User: What surface does this minibinder cover on its target, the [ribosomal protein bS18]-alanine N-acetyltransferase from Neisseriaceae?

Target: MNIRPAATADMPALAALENACNPAPWSASQLQAALNPPNQLWLRTDAQGEITAMLAWQQLIDEAEIHLLNTAPAQRRQGHAQALLNALFQAASAHGIQRILLEVRAGNTAAQALYCRSGFIECGRRKGYYGGVEDAVLMEKTC

Starting binder: SISDVFDEEEFKEESKDLKEPEVEEIVTLIFKAESMTFEEFYEKFKESLDRFRAKGVPREELRPLGRALRDVADYMLFGEILRAQ

The two are predicted to dock like this:
Amino acid sequence: MNIRPAATADMPALAALENACNPAPWSASQLQAALNPPNQLWLRTDAQGEITAMLAWQQLIDEAEIHLLNTAPAQRRQGHAQALLNALFQAASAHGIQRILLEVRAGNTAAQALYCRSGFIECGRRKGYYGGVEDAVLMEKTC
Amino acid sequence: SISDVFDEEEFKEESKDLKEPEVEEIVTLIFKAESMTFEEFYEKFKESLDRFRAKGVPREELRPLGRALRDVADYMLFGEILRAQ
């Protein structure tokens, strides 16, 4: 198991993962933009080098935002998303990040449970953020 | 345009603990962003941030600059995206 920054060569696989996980997937050009500072796009691979999960995040001075956290459907419940979050928490400590923020679908109770177990708490809501019909739950973790 | 995504009045209110020349420097840079690449903008943004840190500006007072950076990055790099689904 390995965590590394994504590169341009990873874009076909990352686009496929995004499409498999996300009802409103990011485009290939948006994923490519996430390779550039202040953005980070990390991926986790198995022993064969196949991508099992991805994390897109952005550093904004002393805060960070999680943009995407996806796990391949066949690889879920094996700790891949948690491993990426733990790596982010270590980087946050190293970079002086005081708070991590995110948005998650109100109906995505599995992701919310993961974030709660990782120390995130709900801090607000954005009505209709997803397609005008589903709220985003805003969550934060103090570092 | 950048003025459609960057709320100058809100930024100035959030940044009232920063001195006026430092606020004006960032505002001026943001409104010049369309005349450069995002990479060029970000390098200049980091230079300003480094000068403010060297003058002893506390991290908490620099936090509004993070929101401004997010707004510029959204405009120049990402367009419309949905986060963390």

Expert: Its third and fourth helices cover a stretch where the target's nonpolar L60 and I61 adjoin acidic D62, E63 and E65. Its tail runs past the target's W26, Y129 and Y130. All structures and outcomes here are computed, not measured.

User: True or false: the edit A84->S weakens binding.

Expert: False, predicted binding is stronger. This tail residue trades backbone hydrogen bonds with target H67 and Y130 for one with N22, and rests against W26. The binder shifts, moving its Y42 from target P37 and P38 onto L60 and I61. The gain may come from this reseating rather than the hydroxyl itself. This design becomes the incumbent, the baseline for comparison.

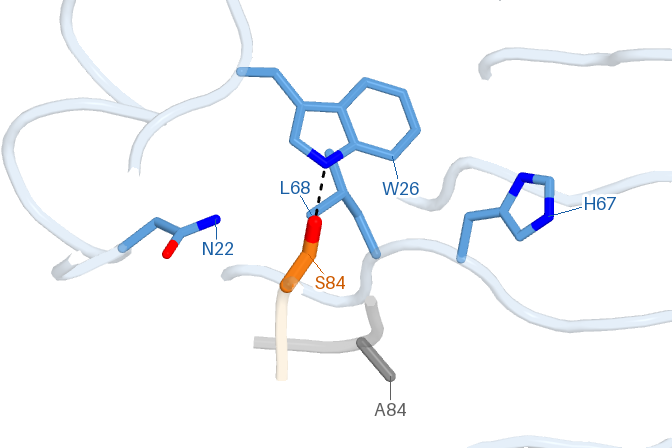
A84->S near target N22, W26, H67 and L68, with the old binder overlaid on the new pose (old side chain gray, new orange, target residues blue). Each close-up shows one of several predicted models, with close polar atoms joined by dashes; the discussion ignores those that don't recur across predictions.

User: Could E80->G boost affinity?

Expert: No, predicted binding falls sharply. The tail's glutamate hydrogen-bonds to target Q30, whereas glycine holds no lasting contact and the pose shifts. A tether for the tail seems to be lost.

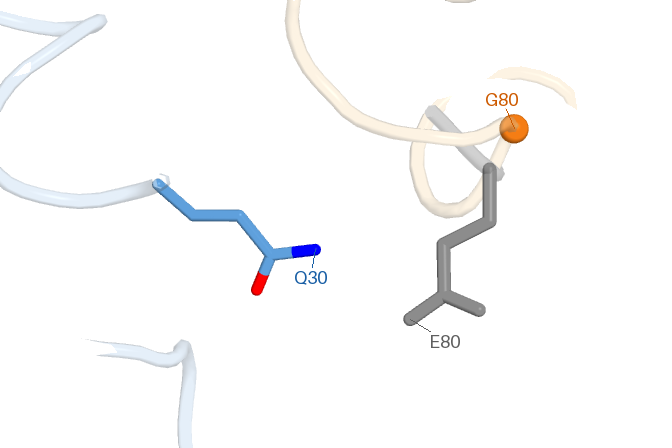
E80->G beside target Q30.

User: Would R53->K bind any differently from the incumbent?

Expert: Yes, far more weakly, as modelled. Arginine in helix 3 forms a salt bridge with target D62. Lysine keeps the charge but loses the bridge, perhaps for lack of reach, and the binder moves.

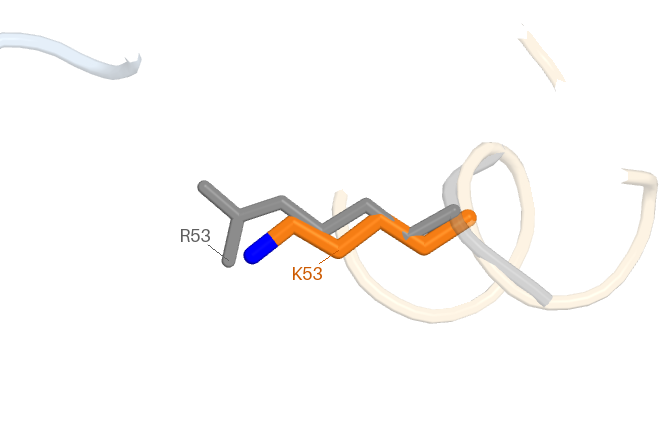
R53->K with the old binder overlaid on the new pose and no target residue near enough to draw.

User: True or false: R70->Q weakens binding.

Expert: False; predicted binding barely shifts, so the incumbent stays. In helix 4, arginine pairs with target E63 and touches E65 and L101; glutamine lies against L60 and E65. New links, including binder R67 to target E103, may offset the lost salt bridge.

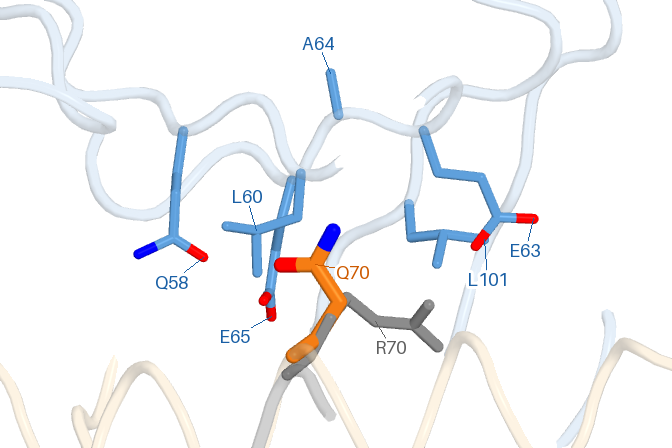
R70->Q among target L60, E63, E65 and L101.

User: Could R70->L strengthen binding?

Expert: No, it is expected to reduce it. Leucine also gives up the bridge and meets target L60 and E65, while binder D71 ends up near the like charges of target E65 and E103. Since glutamine is tolerated, this acidic patch probably prefers a polar neighbor.

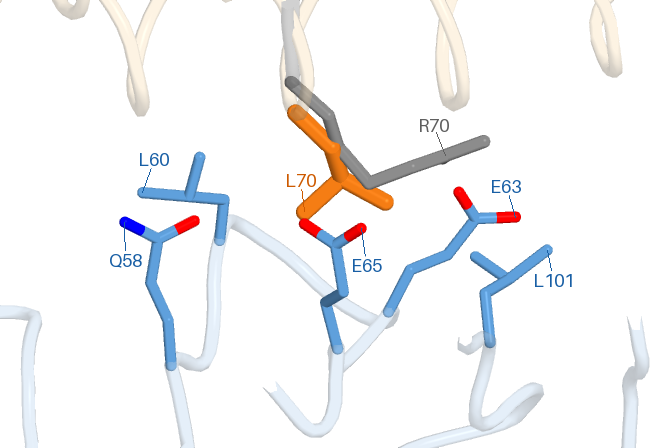
R70->L among target L60, E63, E65 and L101.

User: Would E60->W change binding?

Expert: Yes, it is predicted to weaken it. This helix 4 glutamate pairs with target R99, and tryptophan finds no stable partner. Bulk apparently cannot replace the charge match.

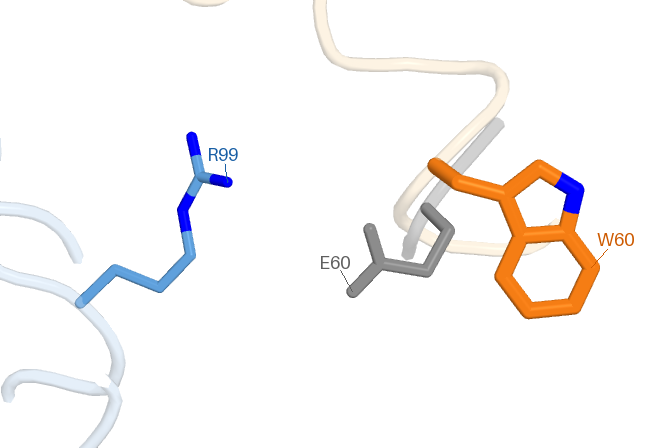
E60->W beside target R99.

User: True or false: R59->N makes a weaker binder.

Expert: True, computed binding drops. Arginine in helix 4 bridges to target D62 and E63, while asparagine merely rests on I61 and D62 in a shifted pose. Those bridges seem to outweigh arginine's closeness to the target's positive R99.

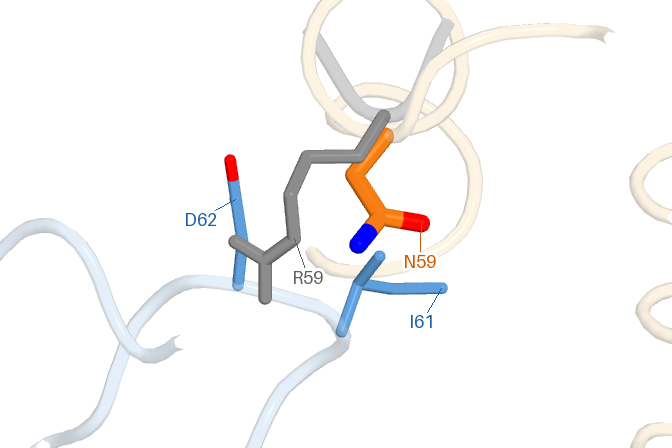
R59->N near target I61 and D62, with the old binder overlaid on the new pose.

User: Could A73->K raise affinity?

Expert: No, the prediction is far worse. The helix 4 alanine only grazes target L60. With lysine, the binder cannot be placed reliably, so no contacts explain the loss; crowding is one possibility.

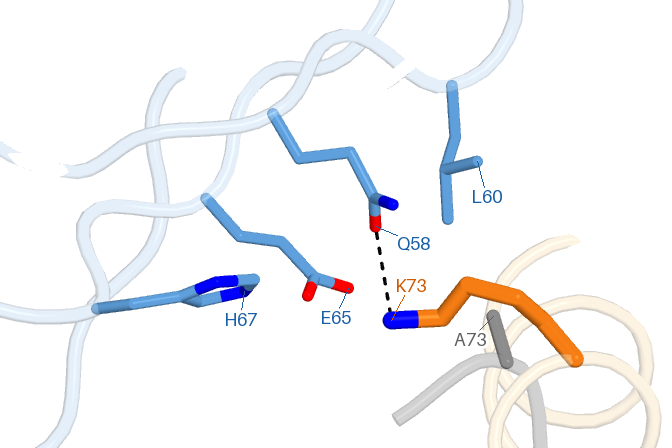
A73->K near target Q58, L60, E65 and H67.

User: Would F78->E alter binding?

Expert: Yes, modelled binding is much weaker. At the end of helix 4, phenylalanine nestles among target W26, Q30, A33, A34, N39 and H67. Glutamate keeps none of these contacts, plausibly because a charge suits this partly nonpolar pocket poorly.

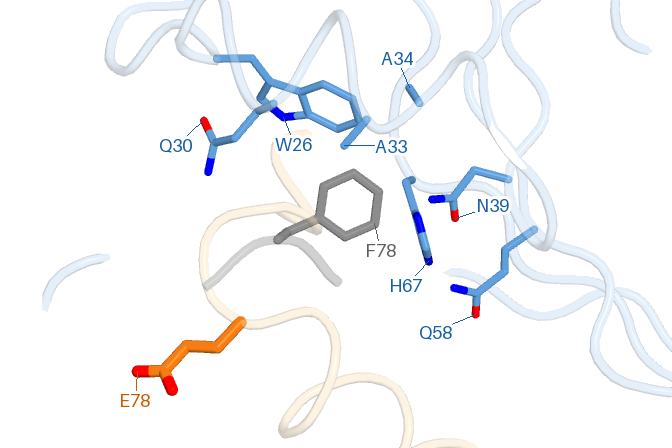
F78->E among target W26, Q30, A33, A34, N39 and H67.

User: True or false: Q85->Y weakens binding.

Expert: True, and by a large predicted margin. The terminal glutamine hydrogen-bonds with target E103, R105, N108 and Y115, partly through backbone atoms. Tyrosine only brushes its surroundings and the pose changes, suggesting the ring cannot fit that network.

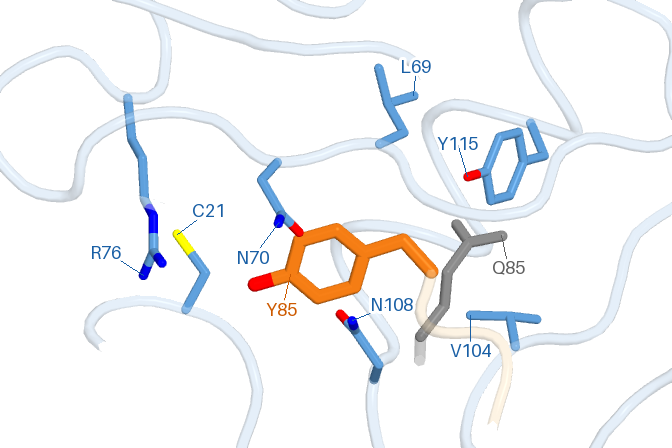
Q85->Y near target V104, N108 and Y115.

User: Could S84->M improve binding?

Expert: No, a steep loss is predicted. Methionine leans on target H67 instead of N22 and W26, and binder Y42 leaves target L60 and I61. With alanine and serine both doing better, this position appears to need a small residue.

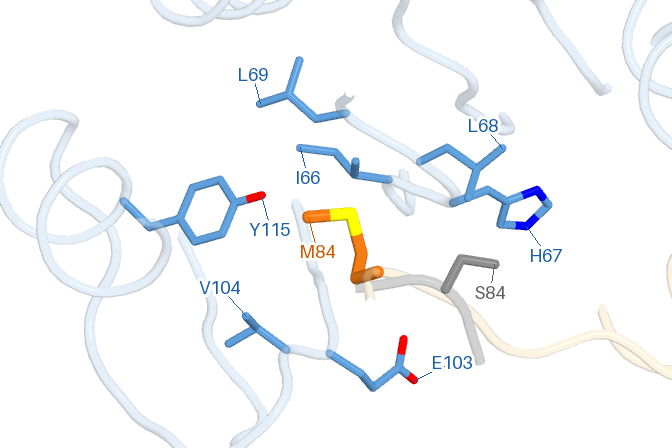
S84->M near target H67, L68, E103 and Y115.

User: Would I81->V bind any differently?

Expert: Yes, far more weakly in the prediction. The tail's isoleucine sits against target Y129, which the shorter valine hardly reaches. Lost nonpolar packing may contribute, though the contacts scarcely explain so large a drop.

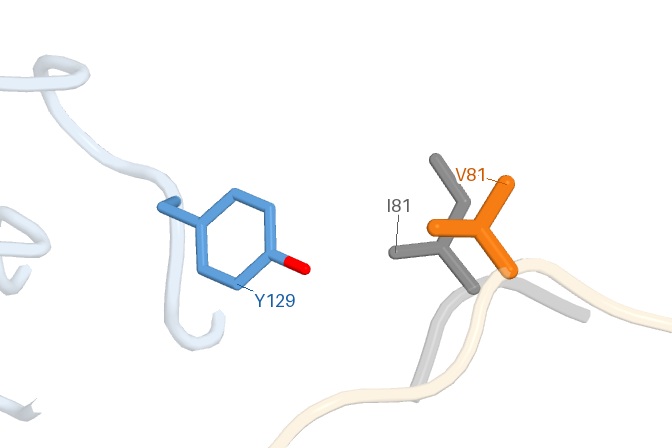
I81->V beside target Y129.

User: True or false: E80->Q weakens binding.

Expert: True, computed binding is much weaker. Despite its similar shape, glutamine loses the hydrogen bond to target Q30. Together with the glycine trial, this suggests a need for the carboxylate, a stronger hydrogen-bond acceptor.

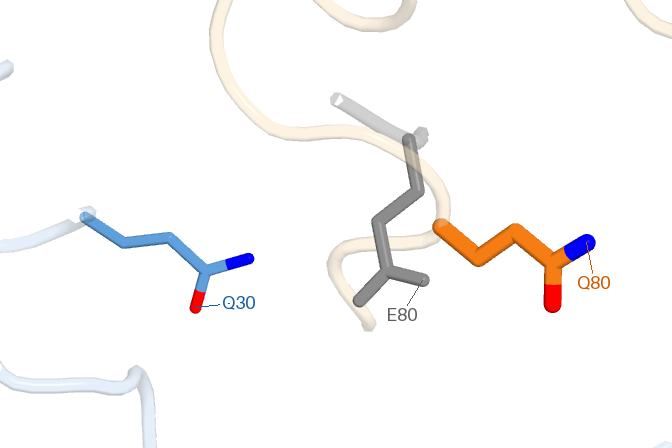
E80->Q beside target Q30.

User: Could R70->K boost affinity?

Expert: No, predicted binding stays level, and the incumbent keeps arginine. Lysine still touches target E65 but bridges to E103 instead of E63, near positive R126. One charge pair apparently substitutes for another.

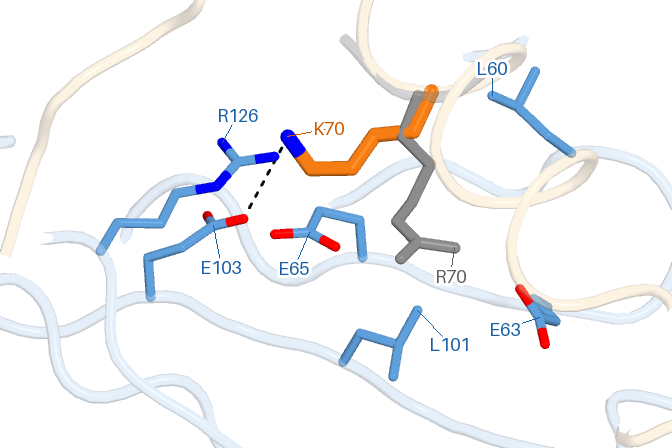
R70->K among target E63, E65, E103 and R126.

User: Would F78->H make a difference?

Expert: Yes, binding is expected to be far weaker. No trustworthy pose emerges to compare with phenylalanine's fit against target W26, A33 and A34. As with glutamate, a more polar side chain seems unwelcome, even an aromatic one.

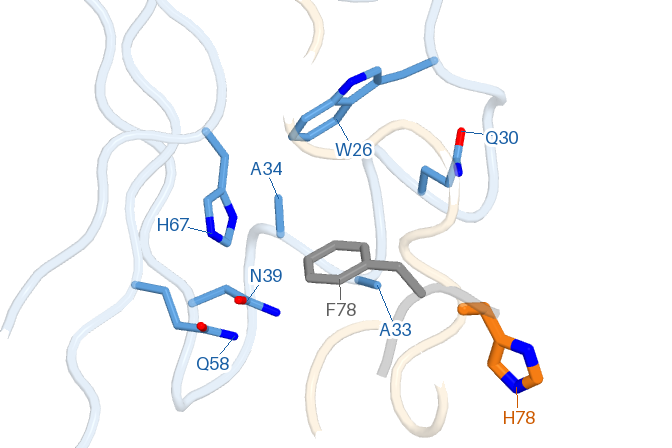
F78->H among target W26, A33, A34 and H67.

User: True or false: G66->Y weakens binding.

Expert: False, predicted binding strengthens. Glycine in helix 4 only skims target E63, while tyrosine lies against it and hydrogen-bonds to D62. Binder R70 also gains contact with target L60. Tyrosine probably fills vacant space, and replacing glycine may steady the helix. The edit joins the incumbent.

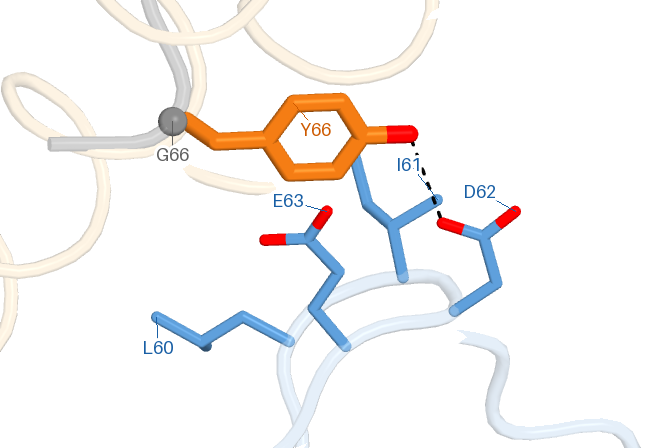
G66->Y near target L60, I61, D62 and E63.

User: Which design is best overall?

Expert: The one carrying A84->S and G66->Y, with a confidently modelled interface and far better predicted binding than the start: SISDVFDEEEFKEESKDLKEPEVEEIVTLIFKAESMTFEEFYEKFKESLDRFRAKGVPREELRPLYRALRDVADYMLFGEILRSQ

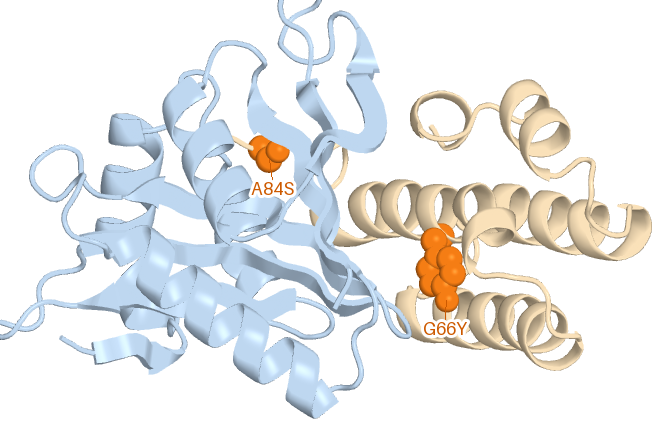
The whole final complex, target pale blue and binder pale orange, with the side chains from A84->S and G66->Y as orange spheres.

User: What does this target want from a binder?

Expert: The predictions favor a nonpolar ring at binder position 78, in the pocket by target W26. Around the target's acidic D62 and E63, they favor binder arginines at 53 and 59 and tyrosine at 66, with glutamate at 60 facing target R99. In the binder's tail, they favor glutamate at 80 for target Q30, isoleucine at 81 for Y129, a small serine at 84, and glutamine at 85 for Y115.

Binder position 70 accepts arginine, lysine or glutamine, but fares worse with leucine. The predictions also argue against lysine at 73, polar replacements at 78 and added bulk at 84 or 85. Even conservative swaps at 53, 80 and 81 carry large predicted costs.